The starting design was an antibody Fv directed at an excisionase family DNA binding protein from Thermosporothrix.

Target sequence: MEPEKPEPMLTVEDLCDILRLNKKAVQKMLRQGTITAHKINNKEWRVSRAALQDYLDRTSNKPGSKQ

Starting design: VH: QVQLVQSGAEVKKPGSSVKVSCKASGGNFSKGSIGWVRQAPGQGLEWVGSVAPKRGFANYARKFQGRVTITADKSSNIAYMELTSLRFEDTAVYYCARYERLYYDDDYDDSDWTIAVWGQGTTVTVSS VL: QSALTQPPSASGSPGQSVTISCTGTYNDIWDGIYVSWYQQHAGKVPKLMIFEDSKRPSGVPDRFSGSKSGNTASLTVSGLQAEDEADYYCSSSSASPNDGVFGGGTKLTVL

Co-folded model of the target and the binder:
């Protein structure tokens, strides 16, 4: 049985689509640590699927928002 | 460009579940999120949630967390919204909607994601 | 209640201008968060009128204009016509992925 491919980490463009935000807003979130992220080669952000899911499940990074 | 066609009206009893489909045609199904917006009789638009078909991530409004599941099937170009534990106040028209960037300059980092296309709506009536 | 507050109604006479406001209750309408506006006639699906604060999609008349200042976005309908009678909703690109993103809506009546 072949090992499954590692699930690719999420890029800024992936986050823009998923969160429905422009790139400027997503990059600000990543710089501020709103979502746990890794900066690869000091150039590119990468976010694990688990880190994004944890952010989506909690609202602690944006308390007080109303529906 | 992208067209959204939804499944037909449903009448459901309280406590049951409904699953509404949204078939996308034209354009690239995975290039943007599919959102779900409902409107109760005489009321405003209410965002329910969305799914990004490329990676399969869904987002839900807090009001619906735990009762809604939104999915996308890339092989069929269909998005689904399933709402469980239905209540009388869930009676509404449910729209699917396509997010797009209306400005496609690849060098422009602050292009917005906007609901550009709406499905025709699916009426869900919760009645005993 | 939504995070975006609109007046529940607005009115004007034919040929006049009406402005509908949309105010964020938190800093949801700020630099880097765009506002769009949707028109909905009774029994119809919503239609995009303004995106990215002030841009009109193809086919939307230039008598519809949008602006944003501070935490408030505005939709102005000039040269008011009978067919402009509809509900109008503002929406932001999202202050949170889990929050509702529509204002409560404004019913515009043409007198």
């Amino acid at each position: 049985m072949e090992p499954e491919k590692p699930e690719p980490m999420l890029t800024v463009e992936d986050l823009c689509d998923i969160l429905r935000l422009n790139k400027k807003a997503v990059q600000k979130m990543l710089r501020q640590g709103t979502i746990t992220a890794h900066k690869i080669n000091n150039k590119e952000w990468r976010v694990s699927r688990a880190a994004l899911q944890d952010y989506l499940d909690r609202t602690s990074n944006k308390p007080g928002s109303k529906q | 460009q992208v067209q959204l066609v939804q499944s037909g009206a449903e009448v459901k009893k309280p406590g049951s579940s409904v699953k509404v489909s949204c078939k996308a045609s034209g354009g690239n199904f995975s290039k943007g999120s599919i959102g779900w917006v409902r409107q109760a009789p005489g009321q405003g638009l209410e965002w329910v949630g969305s799914v990004a078909p490329k990676r399969g991530f869904a987002n839900y409004a807090r009001k619906f967390q735990g009762r809604v599941t939104i999915t996308a099937d890339k092989s069929s170009n269909i998005a689904y919204m399933e709402l469980t534990s239905l209540r009388f106040e869930d009676t509404a028209v449910y729209y699917c909607a396509r997010y797009e960037r209306l400005y496609y300059d690849d060098d422009y980092d602050d292009s917005d994601w906007t609901i550009a296309v709406w499905g025709q709506g699916t009426t869900v009536t919760v009645s005993s | 209640q939504s995070a975006l507050t609109q007046p529940p109604s607005a009115s004007g006479s034919p040929g006049q201008s009406v402005t509908i406001s949309c105010t964020g209750t938190y800093n949801d309408i700020w630099d880097g968060i765009y506002v769009s506006w949707y028109q909905q006639h009774a029994g119809k699906v919503p239609k995009l009128m303004i995106f990215e604060d002030s841009k009109r999609p193809s086919g939307v008349p230039d008598r519809f204009s949008g602006s944003k200042s501070g935490n408030t976005a505005s939709l102005t309908v000039s040269g008011l016509q009978a067919e402009d009678e509809a509900d109008y909703y503002c929406s932001s690109s999202s202050a949170s992925p889990n929050d509702g993103v529509f204002g409560g809506g404004t019913k515009l009546t043409v007198l």

All contacts and effects described here were derived from predicted structures and were computed, not measured. Numbering runs sequentially along each chain; binder residues are marked VH or VL, and unmarked residues belong to the target.

VH supplied most of the interface. In CDR-H2, VH Lys54 and Arg55 formed salt bridges with Asp14, while VH Phe57 rested on a largely nonpolar patch around Ile18 and Leu56. VH Trp47, Ser50, Tyr99 and Trp113 surrounded Arg20, and CDR-H3 extended to Lys23 and Lys24. VL reached Asn22 and Lys28 through CDR-L1, and Leu19 and Leu56 through CDR-L3. Each mutant was built on and compared with the working design, the best obtained up to that point.

The combination of VH G32K, VH R55D and VL A95D was predicted to be strongly deleterious, and gave no reliable pose. VH Arg55 had paired with Asp14 and lain against Leu10, so aspartate probably replaced attraction with repulsion. VH Gly32 in CDR-H1 had grazed Asp17, whereas VL Ala95 in CDR-L3 had no consistent contact. No single change could be assigned the loss.

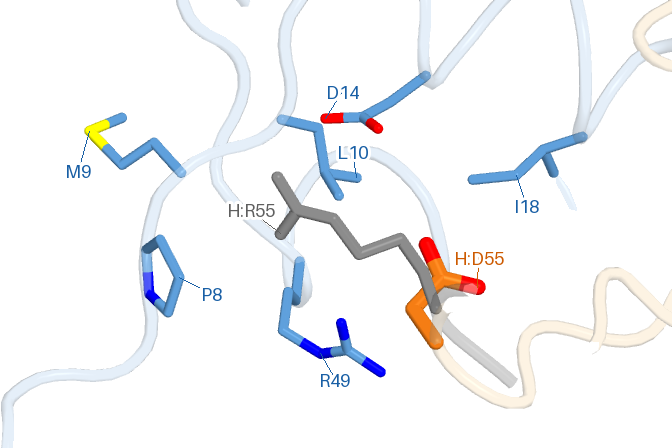
VH R55D overlaid on the earlier pose near Leu10, Asp14 and Arg49, with the old side chain gray, the new one orange and target residues blue. These views use one predicted model apiece and draw its polar contacts as dashes; a bond that most other predictions lack is treated as absent in the text.

A mutant carrying VL D31G, Y34G and S93G was predicted to bind much worse and could not be placed with confidence. VL Asp31 had made no stable contact, VL Tyr34 had only brushed Asn22, and VL Ser93 had lightly touched Arg20 and Leu21. Such sparse contacts do not explain the result, although the added glycines may have loosened CDR-L1 and CDR-L3.

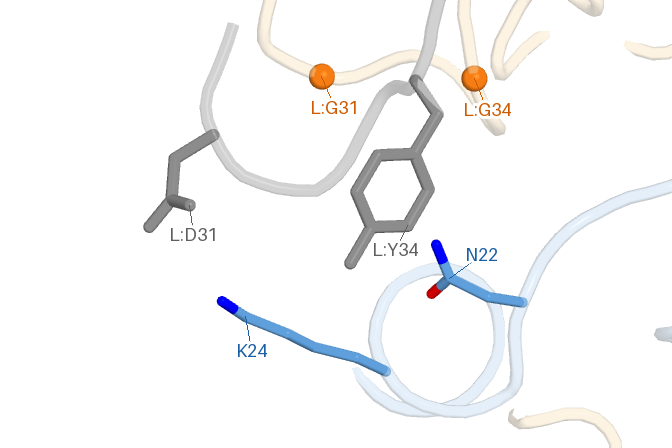
VL D31G and Y34G overlaid on the earlier pose beside Asn22 and Lys24.

VH F57P, in CDR-H2, was predicted to be highly deleterious. The phenyl ring had covered Ile18, Arg49, Leu52 and Leu56, and no dependable pose remained without it. Proline probably could not span this patch and may also have distorted the loop.

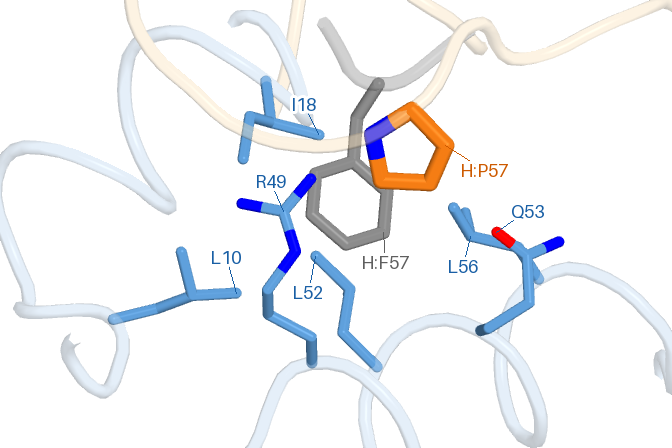
VH F57P overlaid on the earlier pose with Ile18, Arg49, Leu52 and Leu56.

Together, VH S50R, VH R101F and VL S93L gave far worse predicted binding, with the pose unresolved. VH Ser50 had hydrogen bonded to Arg20, and arginine there would bring bulk and a like charge. Phenylalanine could not reproduce the salt bridge from VH Arg101 in CDR-H3 to Glu13, and VL Leu93 might have crowded Arg20 and Leu21. Any of these could have contributed.

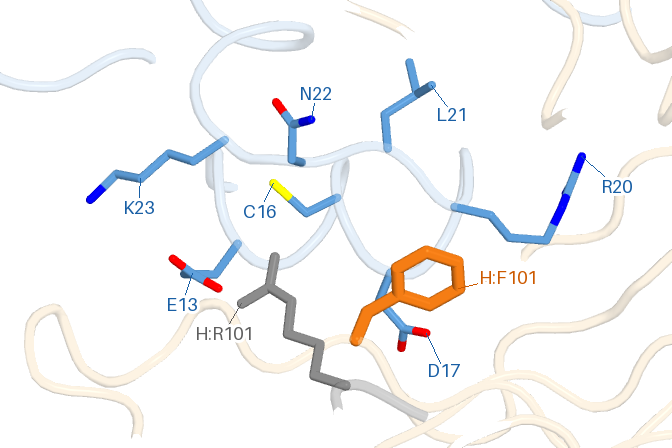
VH R101F overlaid on the earlier pose near Glu13, Cys16 and Asp17.

The mutant with VH S50I, VL G32S and VL G100Y was predicted to bind worse, and its placement was uncertain. Isoleucine removed the hydroxyl through which VH Ser50 had engaged Arg20. VL Gly32 had bonded to Asn22 through its backbone, which serine could in principle still do, and VL Gly100 had no regular contact. The lost hydroxyl was a plausible cause but was not tested alone.

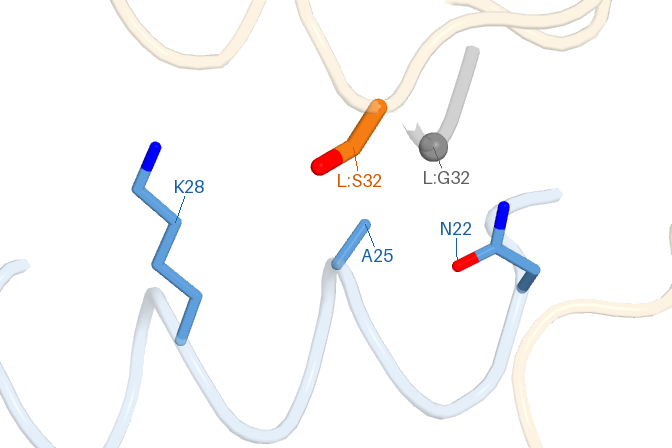
VL G32S with Asn22, Ala25 and Lys28.

For VH F57M, the prediction was strongly deleterious, and no trustworthy pose emerged. Methionine is hydrophobic but narrower and more flexible than phenylalanine. Considered alongside proline, it suggested that the patch around Ile18, Leu52 and Leu56 favored a broad, rigid ring over hydrophobicity alone.

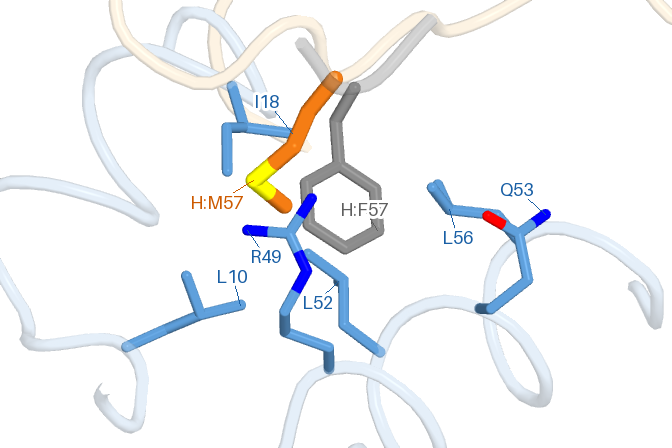
VH F57M overlaid on the earlier pose with Ile18, Arg49, Leu52 and Leu56.

VL G32Y, in CDR-L1, was predicted to be beneficial. Tyrosine retained the backbone hydrogen bond to Asn22 and added packing against Lys24, Ala25 and Lys28. Nearby, VL Asp28 gained a backbone hydrogen bond to Lys28, and VL Ile29 settled against Lys28 and Met29. The ring probably covered helical surface that glycine had left open, since alanine and the aliphatic stems of lysines suit aromatic packing. This mutant became the working design.

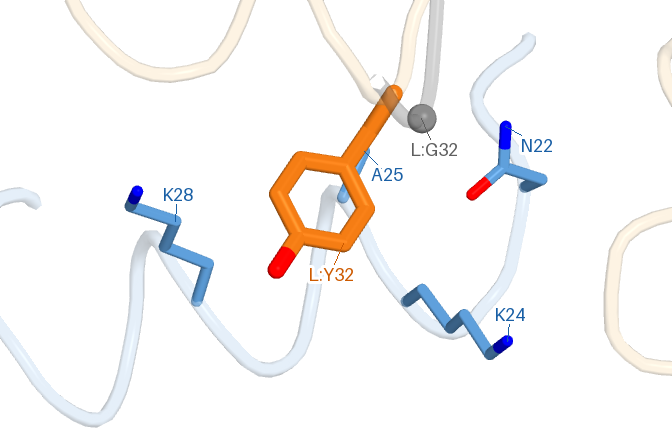
VL G32Y with Asn22, Lys24, Ala25 and Lys28.

VH R55Y was predicted to be neutral and was not retained. Tyrosine gave up the salt bridge to Asp14 but kept the backbone hydrogen bond to Arg49 and lay across Pro8, Leu10, Asp14 and Arg49. In CDR-H1, VH Ser33 lost its bonds to Asp17, while VH Gly32 gained one and VH Lys31 paired with Glu13 and Asp17. Broader packing and these shifts may have offset the lost charge.

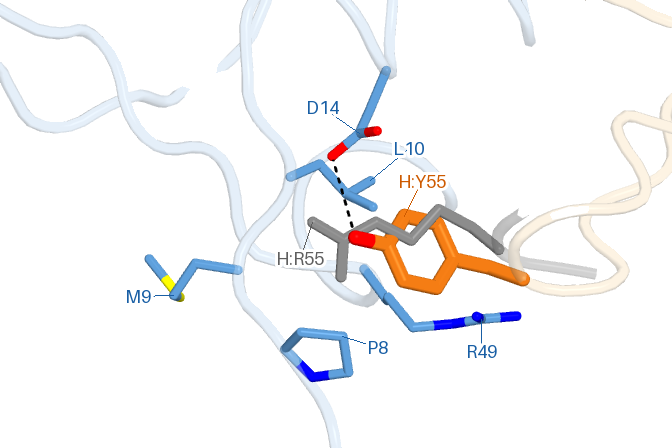
VH R55Y with Pro8, Leu10, Asp14 and Arg49.

Combining VH R55P with VL S94T and N98L was predicted to be deleterious. VH Pro55 contacted Leu10, Asp14 and Ile18 and preserved the backbone bond to Arg49, but formed no salt bridge. In CDR-L3, VL Thr94 and Leu98 only skimmed Leu21 and Leu56, respectively, and elsewhere VL Asp28 lost its bond to Lys28. Because tyrosine had been tolerated at VH position 55, the missing charge alone was an unlikely explanation.

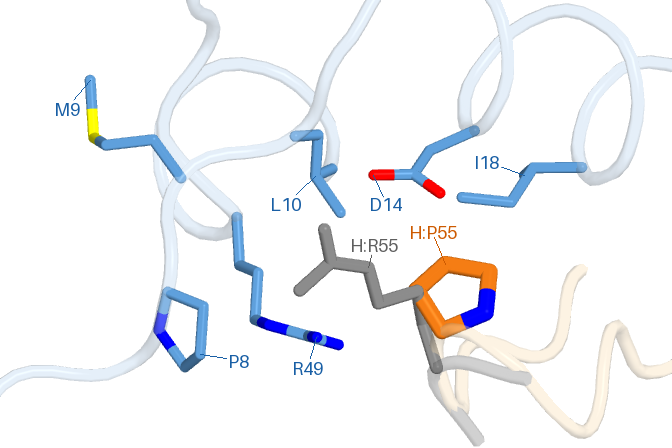
VH R55P with Leu10, Asp14, Ile18 and Arg49.

With VH Y99V, in CDR-H3, the Fv was predicted to bind far worse and had no reliable orientation. The tyrosine had packed against Arg20, and aromatic rings are good partners for arginine. The short, branched valine probably left a gap at this central contact.

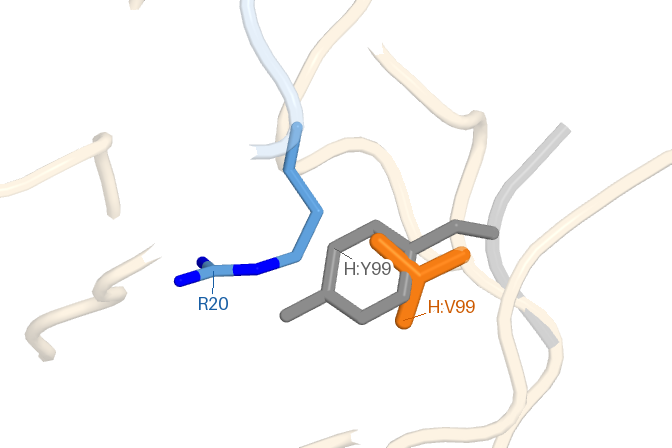
VH Y99V overlaid on the earlier pose beside Arg20.

The CDR-H3 change VH D110S was predicted to bind better. In the working design, the aspartate had packed against Lys24 and formed a salt bridge with it; serine made a hydrogen bond instead. VH Arg55 also regained a bond to the Pro8 backbone. The contacts did not clearly explain the gain, though a small neutral side chain may cost less to desolvate in this acidic loop. The change was carried forward.

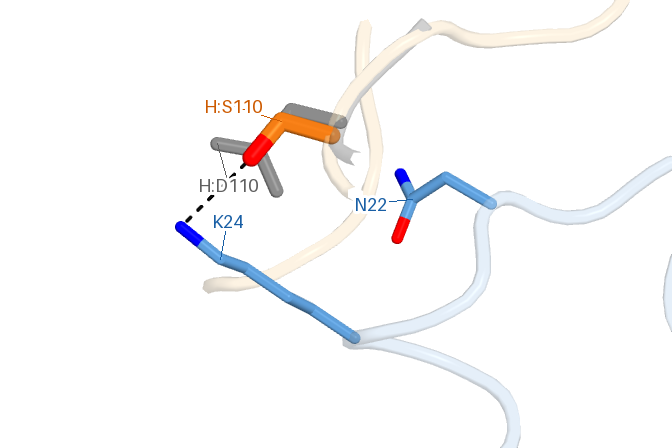
VH D110S with Asn22 and Lys24.

VL N98H was predicted to be severely deleterious, leaving no credible pose. The CDR-L3 asparagine had made only glancing contact with Thr59 and Ser60, so lost interactions did not account for the effect. The larger ring may have fitted poorly in the loop as it then stood.

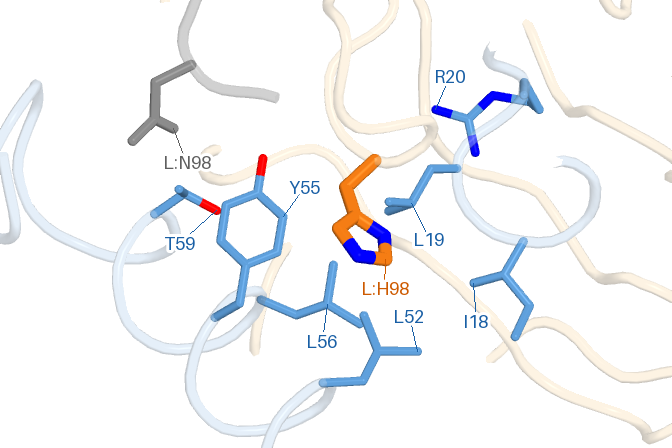
VL N98H overlaid on the earlier pose near Tyr55, Leu56 and Thr59.

Predicted binding was much worse for VH Y108P, D109I and D112V together, all in CDR-H3. VH Asp109 had held Lys23 through a salt bridge, packing and a backbone hydrogen bond, whereas isoleucine merely rested on Lys24. Light contacts from VH Tyr108 to Glu13 and from VH Asp112 to the Arg20–Asn22 loop disappeared, as did the bonds from VH Ser33 to Asp17. New contacts from VL Tyr34 and Asn98 did not compensate. Release of Lys23 was a likely factor, although proline may also have reshaped the loop.

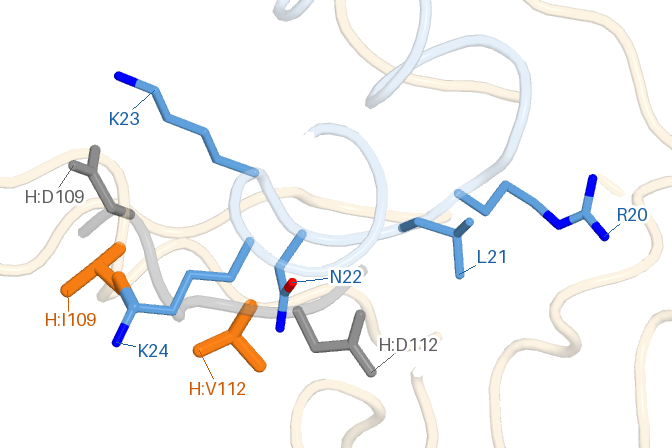
VH D109I and D112V with Arg20, Leu21, Asn22, Lys23 and Lys24.

VH G56D, in CDR-H2, had an essentially neutral predicted effect and was not adopted by itself. Glycine had made no persistent contact, and aspartate only approached Arg49, without forming a salt bridge. Hydrogen bonding to Asp17 shifted from VH Ser33 to VH Gly32. The position appeared to be peripheral.

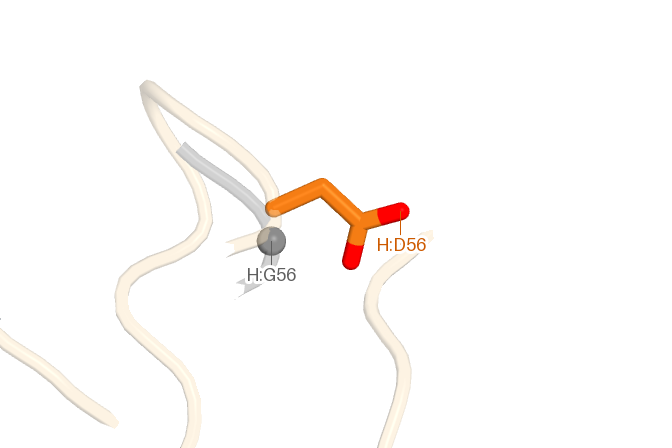
VH G56D, with no target residue close enough to be drawn.

The combination of VH G56D, VL S96D and VL N98H was predicted to be beneficial. VL His98 now packed against Leu56, Thr59 and Ser60 and hydrogen bonded to Thr59 and to the backbones of Leu56 and Ser60, a fit suited to a polar ring at the end of a helix. VL Asp96 grazed Pro63, Gly64 and Ser65, where the serine had brushed Thr59. VH Asp56 stayed marginal, and VH Arg62 lost contact with Asn61. Since the histidine alone had been deleterious and VH G56D alone neutral, the gain seemed to depend on the combination, perhaps through a repositioned CDR-L3; VL S96D was never isolated. All three changes entered the working design.

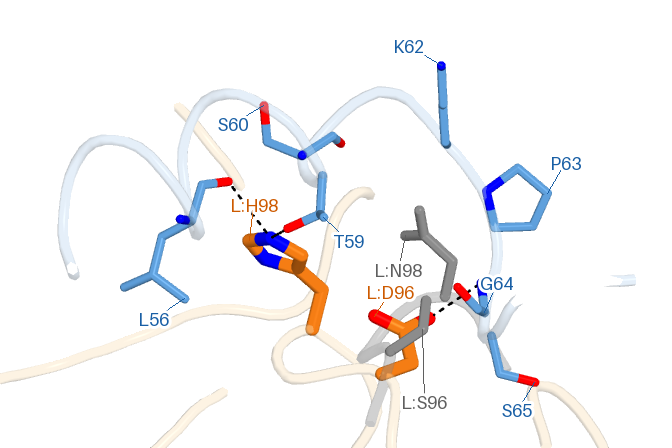
VL N98H and S96D with Leu56, Thr59, Ser60 and Pro63 to Ser65, the old binder overlaid on the new pose.

VH G32Y, in CDR-H1, was predicted to bind far worse, and no convincing pose was found. In the working design, the glycine backbone had hydrogen bonded to Asp17. That close approach may leave little room for a large side chain, consistent with the earlier mutant containing lysine here.

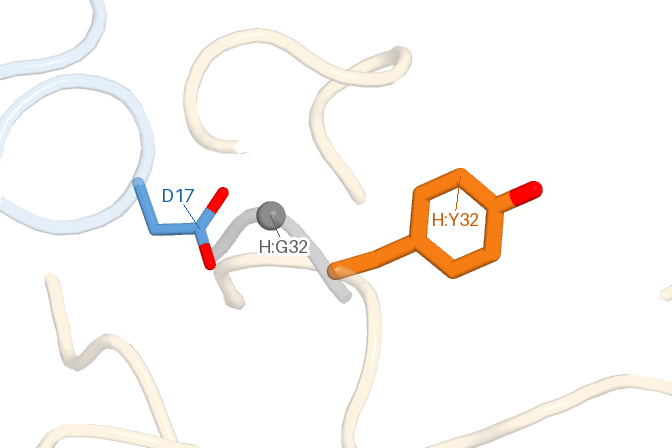
VH G32Y overlaid on the earlier pose beside Asp17.

The best design overall carried VH G56D and D110S with VL G32Y, S96D and N98H. It was predicted to bind far better than the starting design, and its interface was modelled with confidence.

Final design: VH: QVQLVQSGAEVKKPGSSVKVSCKASGGNFSKGSIGWVRQAPGQGLEWVGSVAPKRDFANYARKFQGRVTITADKSSNIAYMELTSLRFEDTAVYYCARYERLYYDDDYDSSDWTIAVWGQGTTVTVSS VL: QSALTQPPSASGSPGQSVTISCTGTYNDIWDYIYVSWYQQHAGKVPKLMIFEDSKRPSGVPDRFSGSKSGNTASLTVSGLQAEDEADYYCSSSSADPHDGVFGGGTKLTVL

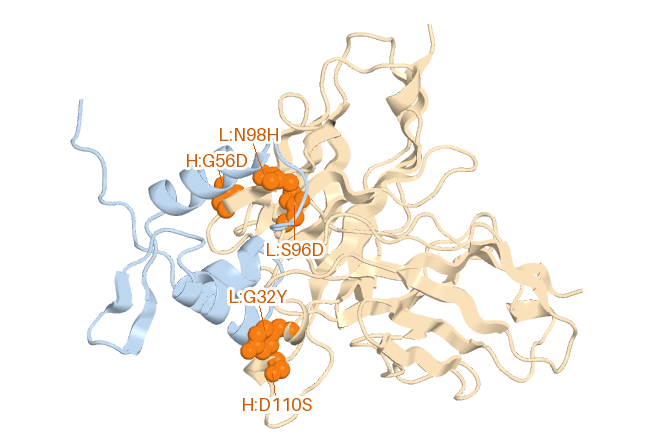
The final complex, with the target pale blue, the binder pale orange and side chains that differ from the start shown as orange spheres.

Overall, the predictions favored aromatic side chains at VH Phe57 on the Ile18–Leu52–Leu56 patch, VH Tyr99 against Arg20, and VL Tyr32 along Lys24, Ala25 and Lys28. The best design also kept VH Trp47, Trp113 and the small, polar Ser50 around Arg20, and VH Asp109 against Lys23, although these were not tested singly. Charge pairing was not always preferred: serine outperformed aspartate at VH position 110 beside Lys24, and tyrosine matched arginine at VH position 55 beside Asp14. VL His98 suited the Leu56–Ser60 helix end only in the company of VH Asp56 and VL Asp96. The predictions argued against removing the rings at VH positions 57 and 99 or adding bulk at VH Gly32 and, less certainly, against large residues at VH position 50, an acid facing Asp14, extra glycines in the VL loops, and nonpolar replacements for the acidic CDR-H3 residues near Lys23.